Interviewer: A glutamate near the target's C-terminus sits in a ring of antibody heavy-chain side chains. The target is a mycobacterial cupin type-2 domain-containing protein.

Target sequence: MFVSNAREAEPFVAADLSEIRLLVDRATMGIASVSLAHATVAAGAETMWHRLDDTDEIYFVLSGRGLISVGDESRMVGRGDTVWIPAGTPQKIQNVGPGPLAFLCACGPAYVPECDQRVVP

Starting Fv: VH: EVQLVQSGAEVKKPGASVKVSCKASGYTFTDHYIHWVRQAPGQGLEWIGGIYPGNGRTKYRQKFQGRVTMTADTSTSTVYMELSSLRSEDTAVYYCARIDWKIGPGYTFSGFAVWGQGTLVTVSS VL: DVQVTQSPSSLSASVGDRVTITCRSSQSLLWSINIILLSWYLHKPGKAPQLLIYEASKLQSGVPDRFSGSGSGTDFTLTISSLQPEDFATYYCMQNVTKPYTFGQGTKVEIK

Backbone model:
């Protein structure tokens, strides 16, 4: 059994400009089938448009309010909302609330940088 | 130690197909894309495409679309590149290559740090 | 597609000279806030290409520190501070910010 805690993970800025803490990843657990990260987007900030080729992504919103865009569709999301972002689909999330937007990011297969493509919608 | 070892030289006639192998070792095969790059005599380096062995998905440069097929065999940690309808201008050295990266604090995303030794494919009548 | 163009196509230099090669891209190569996906390679006949510089300015492990890279946005430079006999080769830049990945046309460095 392996246990990790988001508060103990060292944060870094991901390609899409969100602040990321790795919870389950290839490097620390040797897991290729799935990864999980904790993401934060500051008030007034947003992620860059990107797509993850070859991996599905799921967001689970922990706190805050966001405007999520998946392909041509957009929707307001908040605590408890779950969003499936199919592999290869452009995505962006904007923090539209007064405080931090926090959510979990699950990827299947586990995230690799080469699948993360910057896009211009 | 990360290594990519390719199959040997091939001689083919125009219109035939060639299948070149690239055996990977020293890392988790399904973690990294494997890319193919060629150099024709007197020409520069040219990216052909790549494959992600984790799910078998491929991306090809448009000029090769329809003539190239890349596959991965996870049981042998081997990638194959097949090029069909060969022409004399397909004579080249073909390399497989892999990008290095690290996720997390101190994040890195390199270029092609690891290369196979190259496979000469000669297309002549 | 992102185009990358090298200059010059060839040059002649003596051992000990400072050599500068440029690479220009048709688009920004910024992948993340601090990560620029441009790399430089050395290629000799009969050998696989060798990575010298990645992320525009980072020296690959095992590469001598006479090699350096600089630049941002669309304009990049490889510098060899003091050319050595083993540096006679063809040099390539490459972008891997988006597929298809693309190489410059190459710069042949001849020792004279």
């Amino acid at each position: 059994m392996f246990v990790s805690n988001a508060r103990e993970a060292e944060p870094f800025v991901a390609a899409d400009l969100s602040e990321i803490r790795l919870l389950v990843d290839r490097a620390t657990m040797g897991i290729a089938s799935v990864s999980l990260a904790h993401a934060t987007v500051a008030a007034g900030a947003e992620t860059m448009w990107h797509r993850l080729d070859d991996t599905d992504e799921i967001y689970f919103v922990l706190s805050g309010r966001g405007l999520i865009s998946v392909g041509d569709e957009s929707r307001m999301v908040g605590r408890g909302d779950t969003v499936w972002i199919p592999a290869g689909t452009p995505q962006k999330i904007q923090n539209v609330g007064p405080g931090p937007l926090a959510f979990l990011c699950a990827c299947g297969p586990a995230y690799v940088p080469e699948c993360d493509q910057r896009v211009v919608p | 130690e990360v290594q990519l070892v390719q199959s040997g030289a091939e001689v083919k006639k125009p219109g035939a197909s060639v299948k070149v192998s690239c055996k990977a070792s020293g890392y988790t095969f399904t973690d990294h894309y494997i890319h193919w790059v060629r150099q024709a005599p007197g020409q520069g380096l040219e990216w052909i495409g790549g494959i992600y062995p984790g799910n078998g998905r491929t991306k090809y440069r448009q000029k090769f679309q329809g003539r190239v097929t890349m596959t991965a065999d996870t049981s042998t940690s081997t990638v194959y590149m097949e090029l069909s309808s060969l022409r004399s201008e397909d004579t080249a050295v073909y390399y497989c290559a892999r990008i290095d990266w690290k996720i997390g604090p101190g994040y890195t995303f390199s270029g092609f740090a690891v290369w196979g030794q190259g496979t000469l494919v000669t297309v002549s009548s | 597609d992102v185009q990358v163009t090298q200059s010059p196509s060839s040059l002649s230099a003596s051992v000990g000279d400072r050599v500068t090669i440029t690479c220009r891209s048709s688009q920004s190569l910024l992948w993340s806030i601090n990560i620029i996906l441009l790399s430089w390679y050395l290629h000799k006949p009969g050998k696989a290409p060798q990575l010298l510089i990645y992320e525009a300015s980072k020296l690959q492990s095992g590469v001598p520190d006479r090699f350096s890279g600089s630049g941002s946005g669309t304009d990049f430079t490889l510098t060899i501070s003091s050319l050595q006999p083993e540096d006679f080769a063809t040099y390539y830049c490459m972008q891997n910010v988006t597929k298809p990945y693309t190489f410059g046309q190459g710069t042949k460095v001849e020792i004279k």

How should I read the comparisons?

Designer: Structures and outcomes alike come from comparing predicted interfaces, not from measurement. H: and L: mark the antibody chains, each numbered sequentially. Unprefixed residues, like that glutamate, E114, are the target's. Each variant builds on the reference, the best design so far, and only improvements are kept.

Interviewer: What does H:W101Q/H:F109S do? These CDR-H3 rings touch P113, plus V112 and E114 respectively.

Designer: Predicted binding is about unchanged. Glutamine still meets P113, while serine has no stable partner. The contacts don't explain this tolerance.

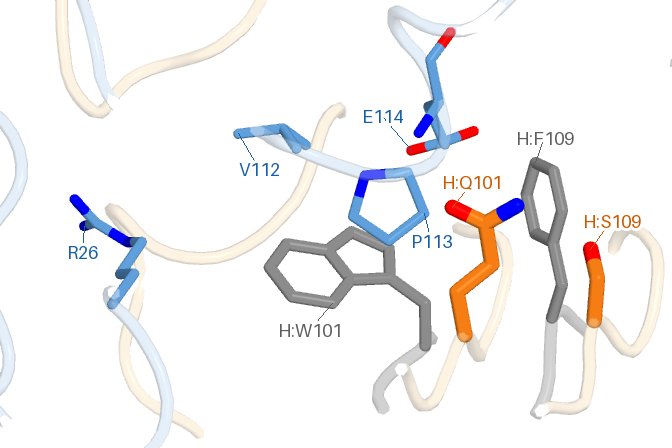
H:W101Q/H:F109S near V112, P113 and E114, with old side chains gray, new ones orange and target residues blue. The close-ups each come from a single predicted structure, whose polar contacts are dashed; the discussion ignores those that don't recur across predictions.

Interviewer: And H:Y52G/H:I99L? The tyrosine hydrogen-bonds to R26 and touches V112; the isoleucine lies against E114.

Designer: Computed binding holds level. Glycine loses both contacts, but leucine keeps E114, and a new H:W101 hydrogen bond to E114 may compensate.

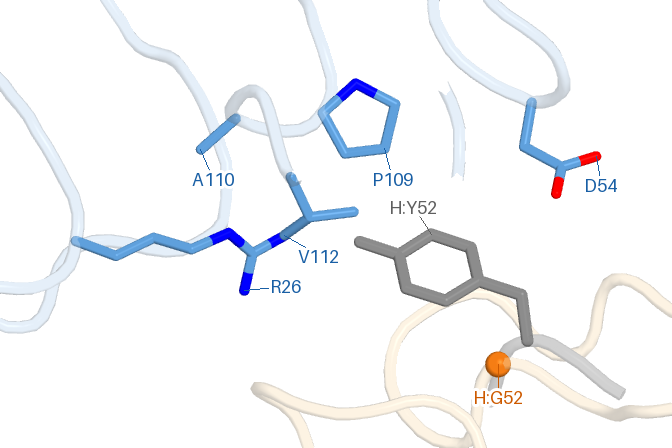
H:Y52G near R26 and V112.

Interviewer: In H:D31P/L:S32I, the aspartate salt-bridges R26, and the serine touches A15 and bonds to A14's backbone. What follows?

Designer: The pair is computed to be neutral. Proline touches R26 without the bridge. Isoleucine bonds backbone to backbone with A15 and reaches M48, H50 and D116, perhaps offsetting that loss.

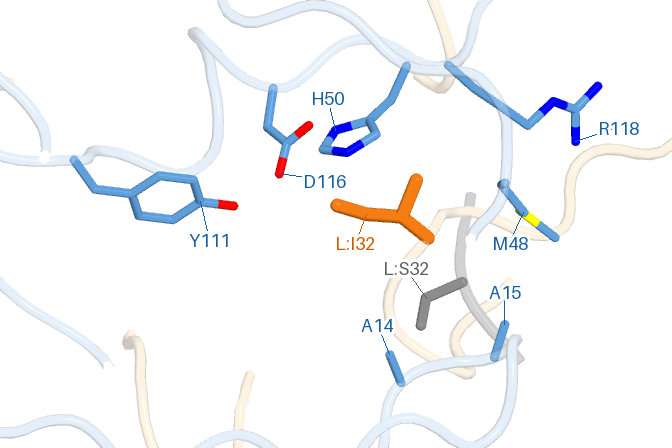
L:S32I near A15, M48, H50 and D116.

Interviewer: What about H:Y33N/L:T98L? The tyrosine hydrogen-bonds to D54 and touches E114; the threonine grazes Q117.

Designer: Predicted binding stays much the same. Asparagine keeps only E114, and leucine settles against Q117, possibly an even trade.

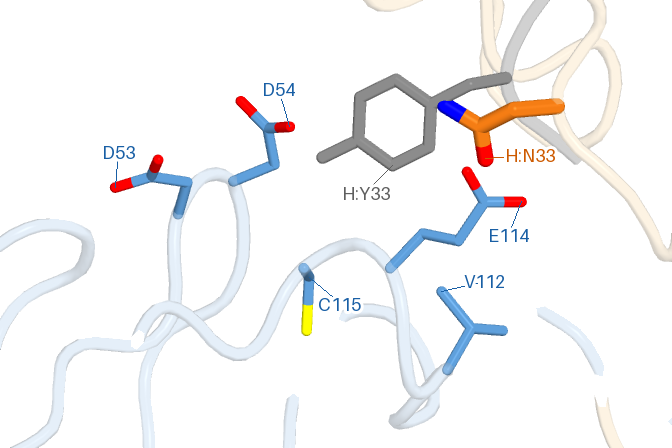
H:Y33N near D54 and E114.

Interviewer: And H:G104R/L:K99R? The CDR-H3 glycine brushes F12 and L22, the CDR-L3 lysine E114 and Q117.

Designer: Computed binding goes up, and both enter the reference. H:R104 salt-bridges D25, hydrogen-bonds to T28 and touches L22 and A27. L:R99 bridges D53 and D54 and bonds with Q117 and E114's backbone. Arginine's long reach and broad charged tip probably suit these acidic patches, though the credit can't be divided.

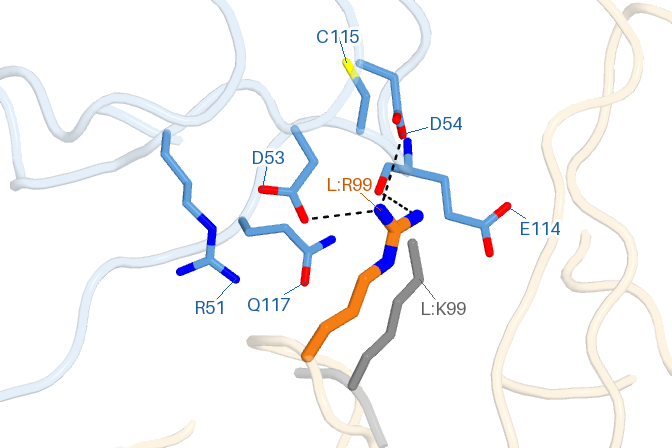
L:K99R near D53, D54, E114 and Q117.

Interviewer: H:R104I/L:V97Y replaces the arginine at D25 and a valine that touches R118 and pairs with its backbone. How does it fare?

Designer: It underperforms in silico. Isoleucine retains L22 and A27, and tyrosine retains R118, but the polar links at both positions disappear, which likely explains the drop.

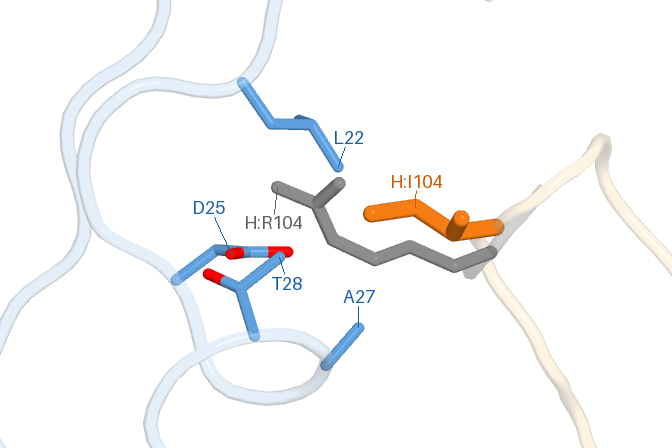
H:R104I near L22, D25, A27 and T28.

Interviewer: And H:R104Y/L:V97L, starting from those same contacts?

Designer: Predicted binding is reduced. Tyrosine bonds to E10 instead of the D25 patch, and leucine touches R118 without the backbone pairing. Either loss could be responsible.

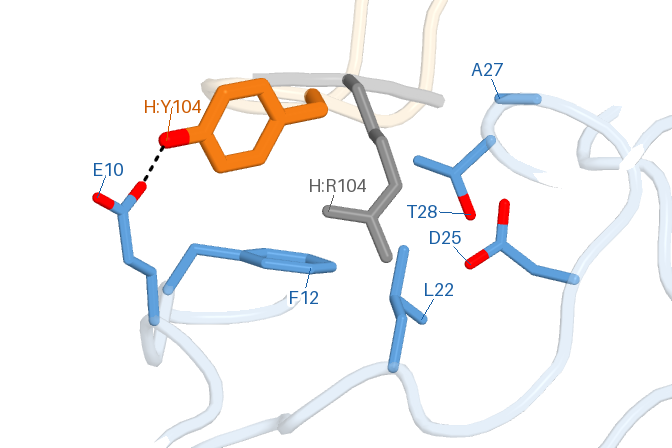
H:R104Y near E10, L22 and D25.

Interviewer: What of H:F109N/L:W31I? The phenylalanine covers P113 and E114. The CDR-L1 tryptophan touches A15, P113 and D116, bonding to D116's backbone.

Designer: This is computed to be unfavorable. Asparagine disengages, and isoleucine only skims A15 and M48. Since losing H:F109 is tolerated in an earlier variant, the tryptophan seems the likelier cause.

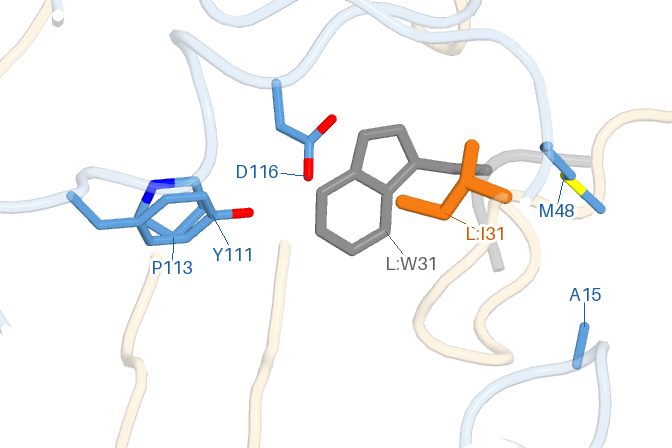
L:W31I near A15, M48, P113 and D116.

Interviewer: And L:S32T alone, where serine rests on A15?

Designer: Predicted binding is essentially unchanged. Threonine touches H50 and hydrogen-bonds to D116, while L:I33 loses L17, so gains and losses may cancel.

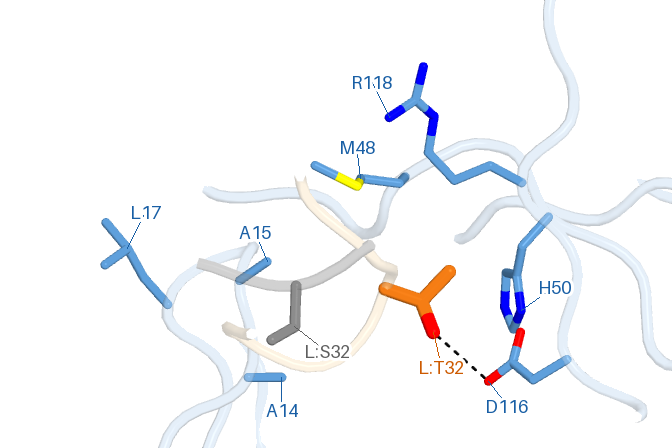
L:S32T near A15, H50 and D116.

Interviewer: L:R99E replaces the arginine bridging D53 and D54. What happens?

Designer: Computed binding goes down. Glutamate still touches Q117, but loses the bridges and puts a negative charge beside D53. This single replacement suggests that charge complementarity matters here.

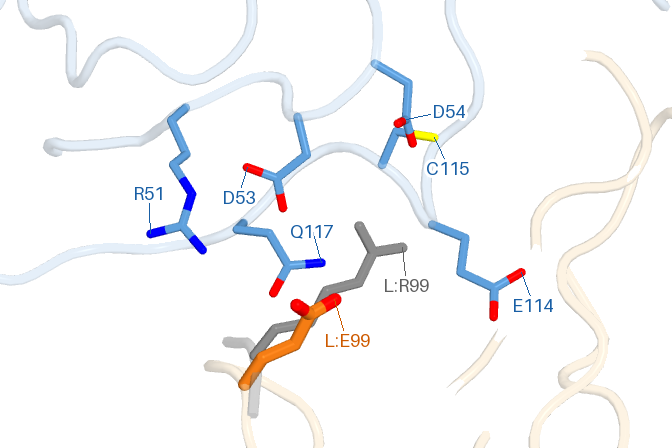
L:R99E near D53, D54 and Q117.

Interviewer: How about H:I99P/L:Y101W? The isoleucine meets E114, and the tyrosine hydrogen-bonds to Q117.

Designer: Predicted binding is sharply reduced, and the complex is too uncertain to read contacts from. Proline might distort CDR-H3, or tryptophan might crowd the interface, but both are guesses.

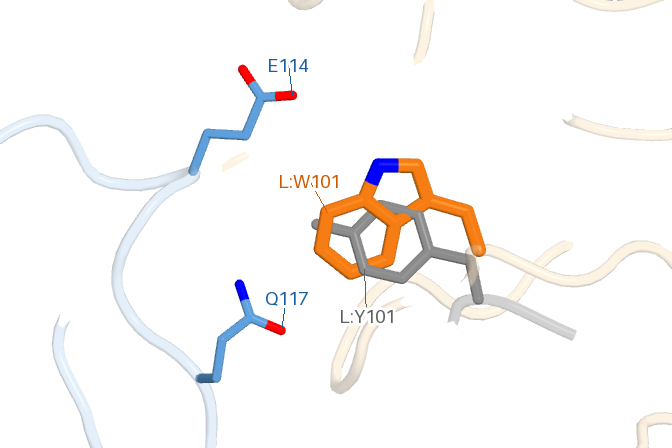
L:Y101W near E114 and Q117.

Interviewer: And L:W31I/L:R99E, changing the tryptophan on P113 and D116 together with the arginine at D53 and D54?

Designer: It underperforms by a wide margin in silico. Isoleucine makes only glancing contacts, and glutamate again faces D53. The drop exceeds that of L:R99E alone, suggesting the tryptophan's broad ring and hydrogen bond make their own contribution.

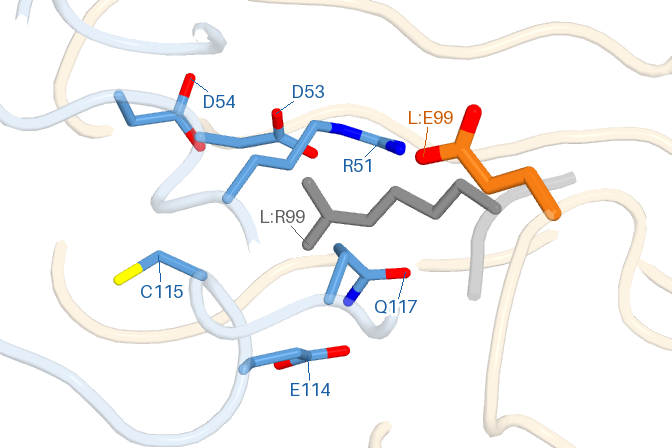
L:R99E near D53, D54 and E114.

Interviewer: What does H:G54Y do? This CDR-H2 glycine has no lasting target contact.

Designer: Predicted binding is improved, and the tyrosine joins the reference. Its ring lies against A32 and P109, probably adding nonpolar contact without disturbing the rest.

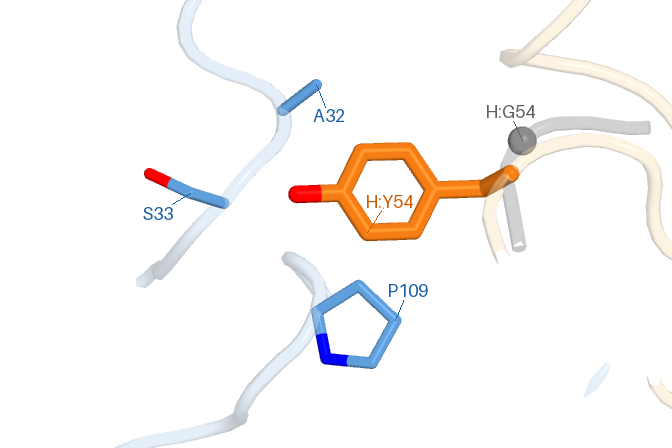
H:G54Y near A32 and P109.

Interviewer: And L:Q27F, where the CDR-L1 glutamine touches V120?

Designer: It is computed to be favorable and is kept. Phenylalanine spans R118, V120 and P121. Covering the target's largely nonpolar tail apparently outweighs the loop's lost contacts with A15 and L17.

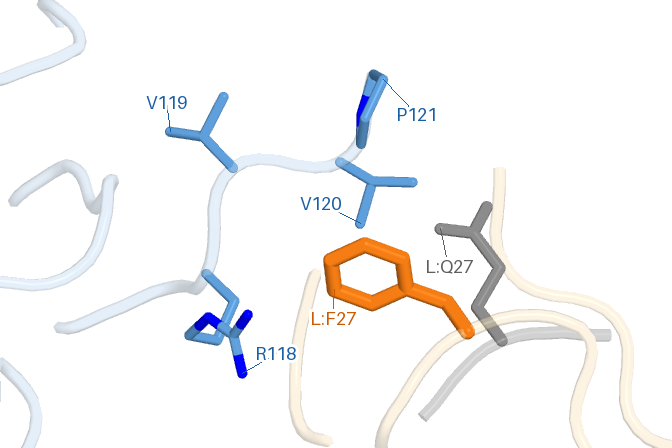
L:Q27F near R118, V120 and P121.

Interviewer: What about H:Y33H/L:S32W? The tyrosine bonds to D54 and touches E114 and C115; the serine now just grazes A14 and A15.

Designer: The pair outperforms the reference in silico and is carried forward. Histidine keeps D54 and E114. Tryptophan contacts A14 and I20, pairs backbones with A15, and hydrogen-bonds to Y111 and D116. It may fill space that isoleucine and threonine cannot, though neither replacement is tested alone.

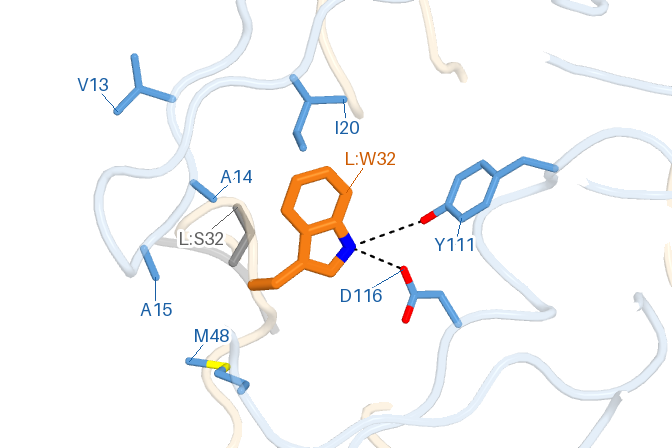
L:S32W near A14, A15, I20, Y111 and D116.

Interviewer: And H:W101L/H:P105M? The tryptophan covers V112, P113 and E114, while the proline brushes F12.

Designer: Computed binding goes down. Leucine keeps only P113, methionine finds no stable partner, and neighboring H:I103 and H:R104 lose contacts around L22. Since glutamine at H:101 is tolerated earlier, losing proline's rigidity may matter, but the cause is unresolved.

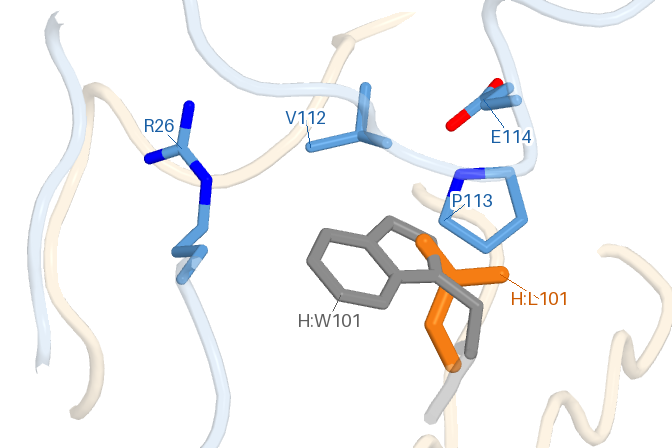
H:W101L near V112, P113 and E114.

Interviewer: Which design comes out best overall?

Designer: The one carrying H:Y33H/H:G54Y/H:G104R/L:Q27F/L:S32W/L:K99R, whose predicted binding is greatly improved over the start.

Final Fv: VH: EVQLVQSGAEVKKPGASVKVSCKASGYTFTDHHIHWVRQAPGQGLEWIGGIYPYNGRTKYRQKFQGRVTMTADTSTSTVYMELSSLRSEDTAVYYCARIDWKIRPGYTFSGFAVWGQGTLVTVSS VL: DVQVTQSPSSLSASVGDRVTITCRSSFSLLWWINIILLSWYLHKPGKAPQLLIYEASKLQSGVPDRFSGSGSGTDFTLTISSLQPEDFATYYCMQNVTRPYTFGQGTKVEIK

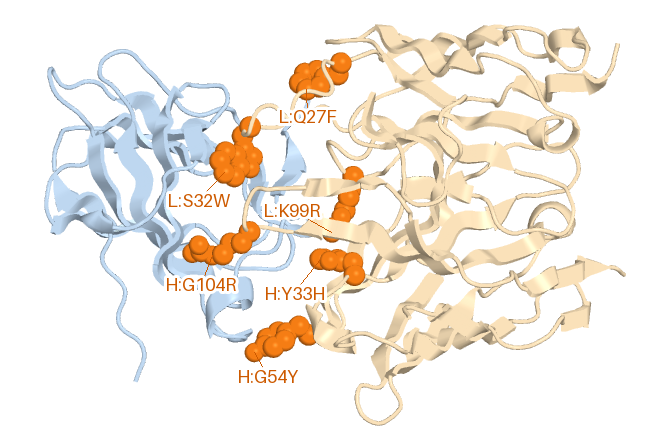
The final complex, with the target pale blue, the binder pale orange and side chains that differ from the start as orange spheres.

Interviewer: What does this target want from a binder?

Designer: The predictions favor arginines facing its acidic patches: L:R99 at D53 and D54 and, on evidence from paired replacements only, H:R104 at D25. They also favor aromatic rings: L:W31 on P113 and D116, H:Y54 on A32 and P109, L:F27 on the tail, and probably L:W32 by A14 and I20. Around E114, the modelled interface keeps H:H33, H:H35 and H:I99, while the ring of H:F109 appears more dispensable.

The predictions argue against a negative charge at L:99 or shrinking L:W31 to isoleucine. They also disfavor giving up the D25 bridge and R118 backbone pairing together, and the combinations H:W101L/H:P105M and, especially, H:I99P/L:Y101W.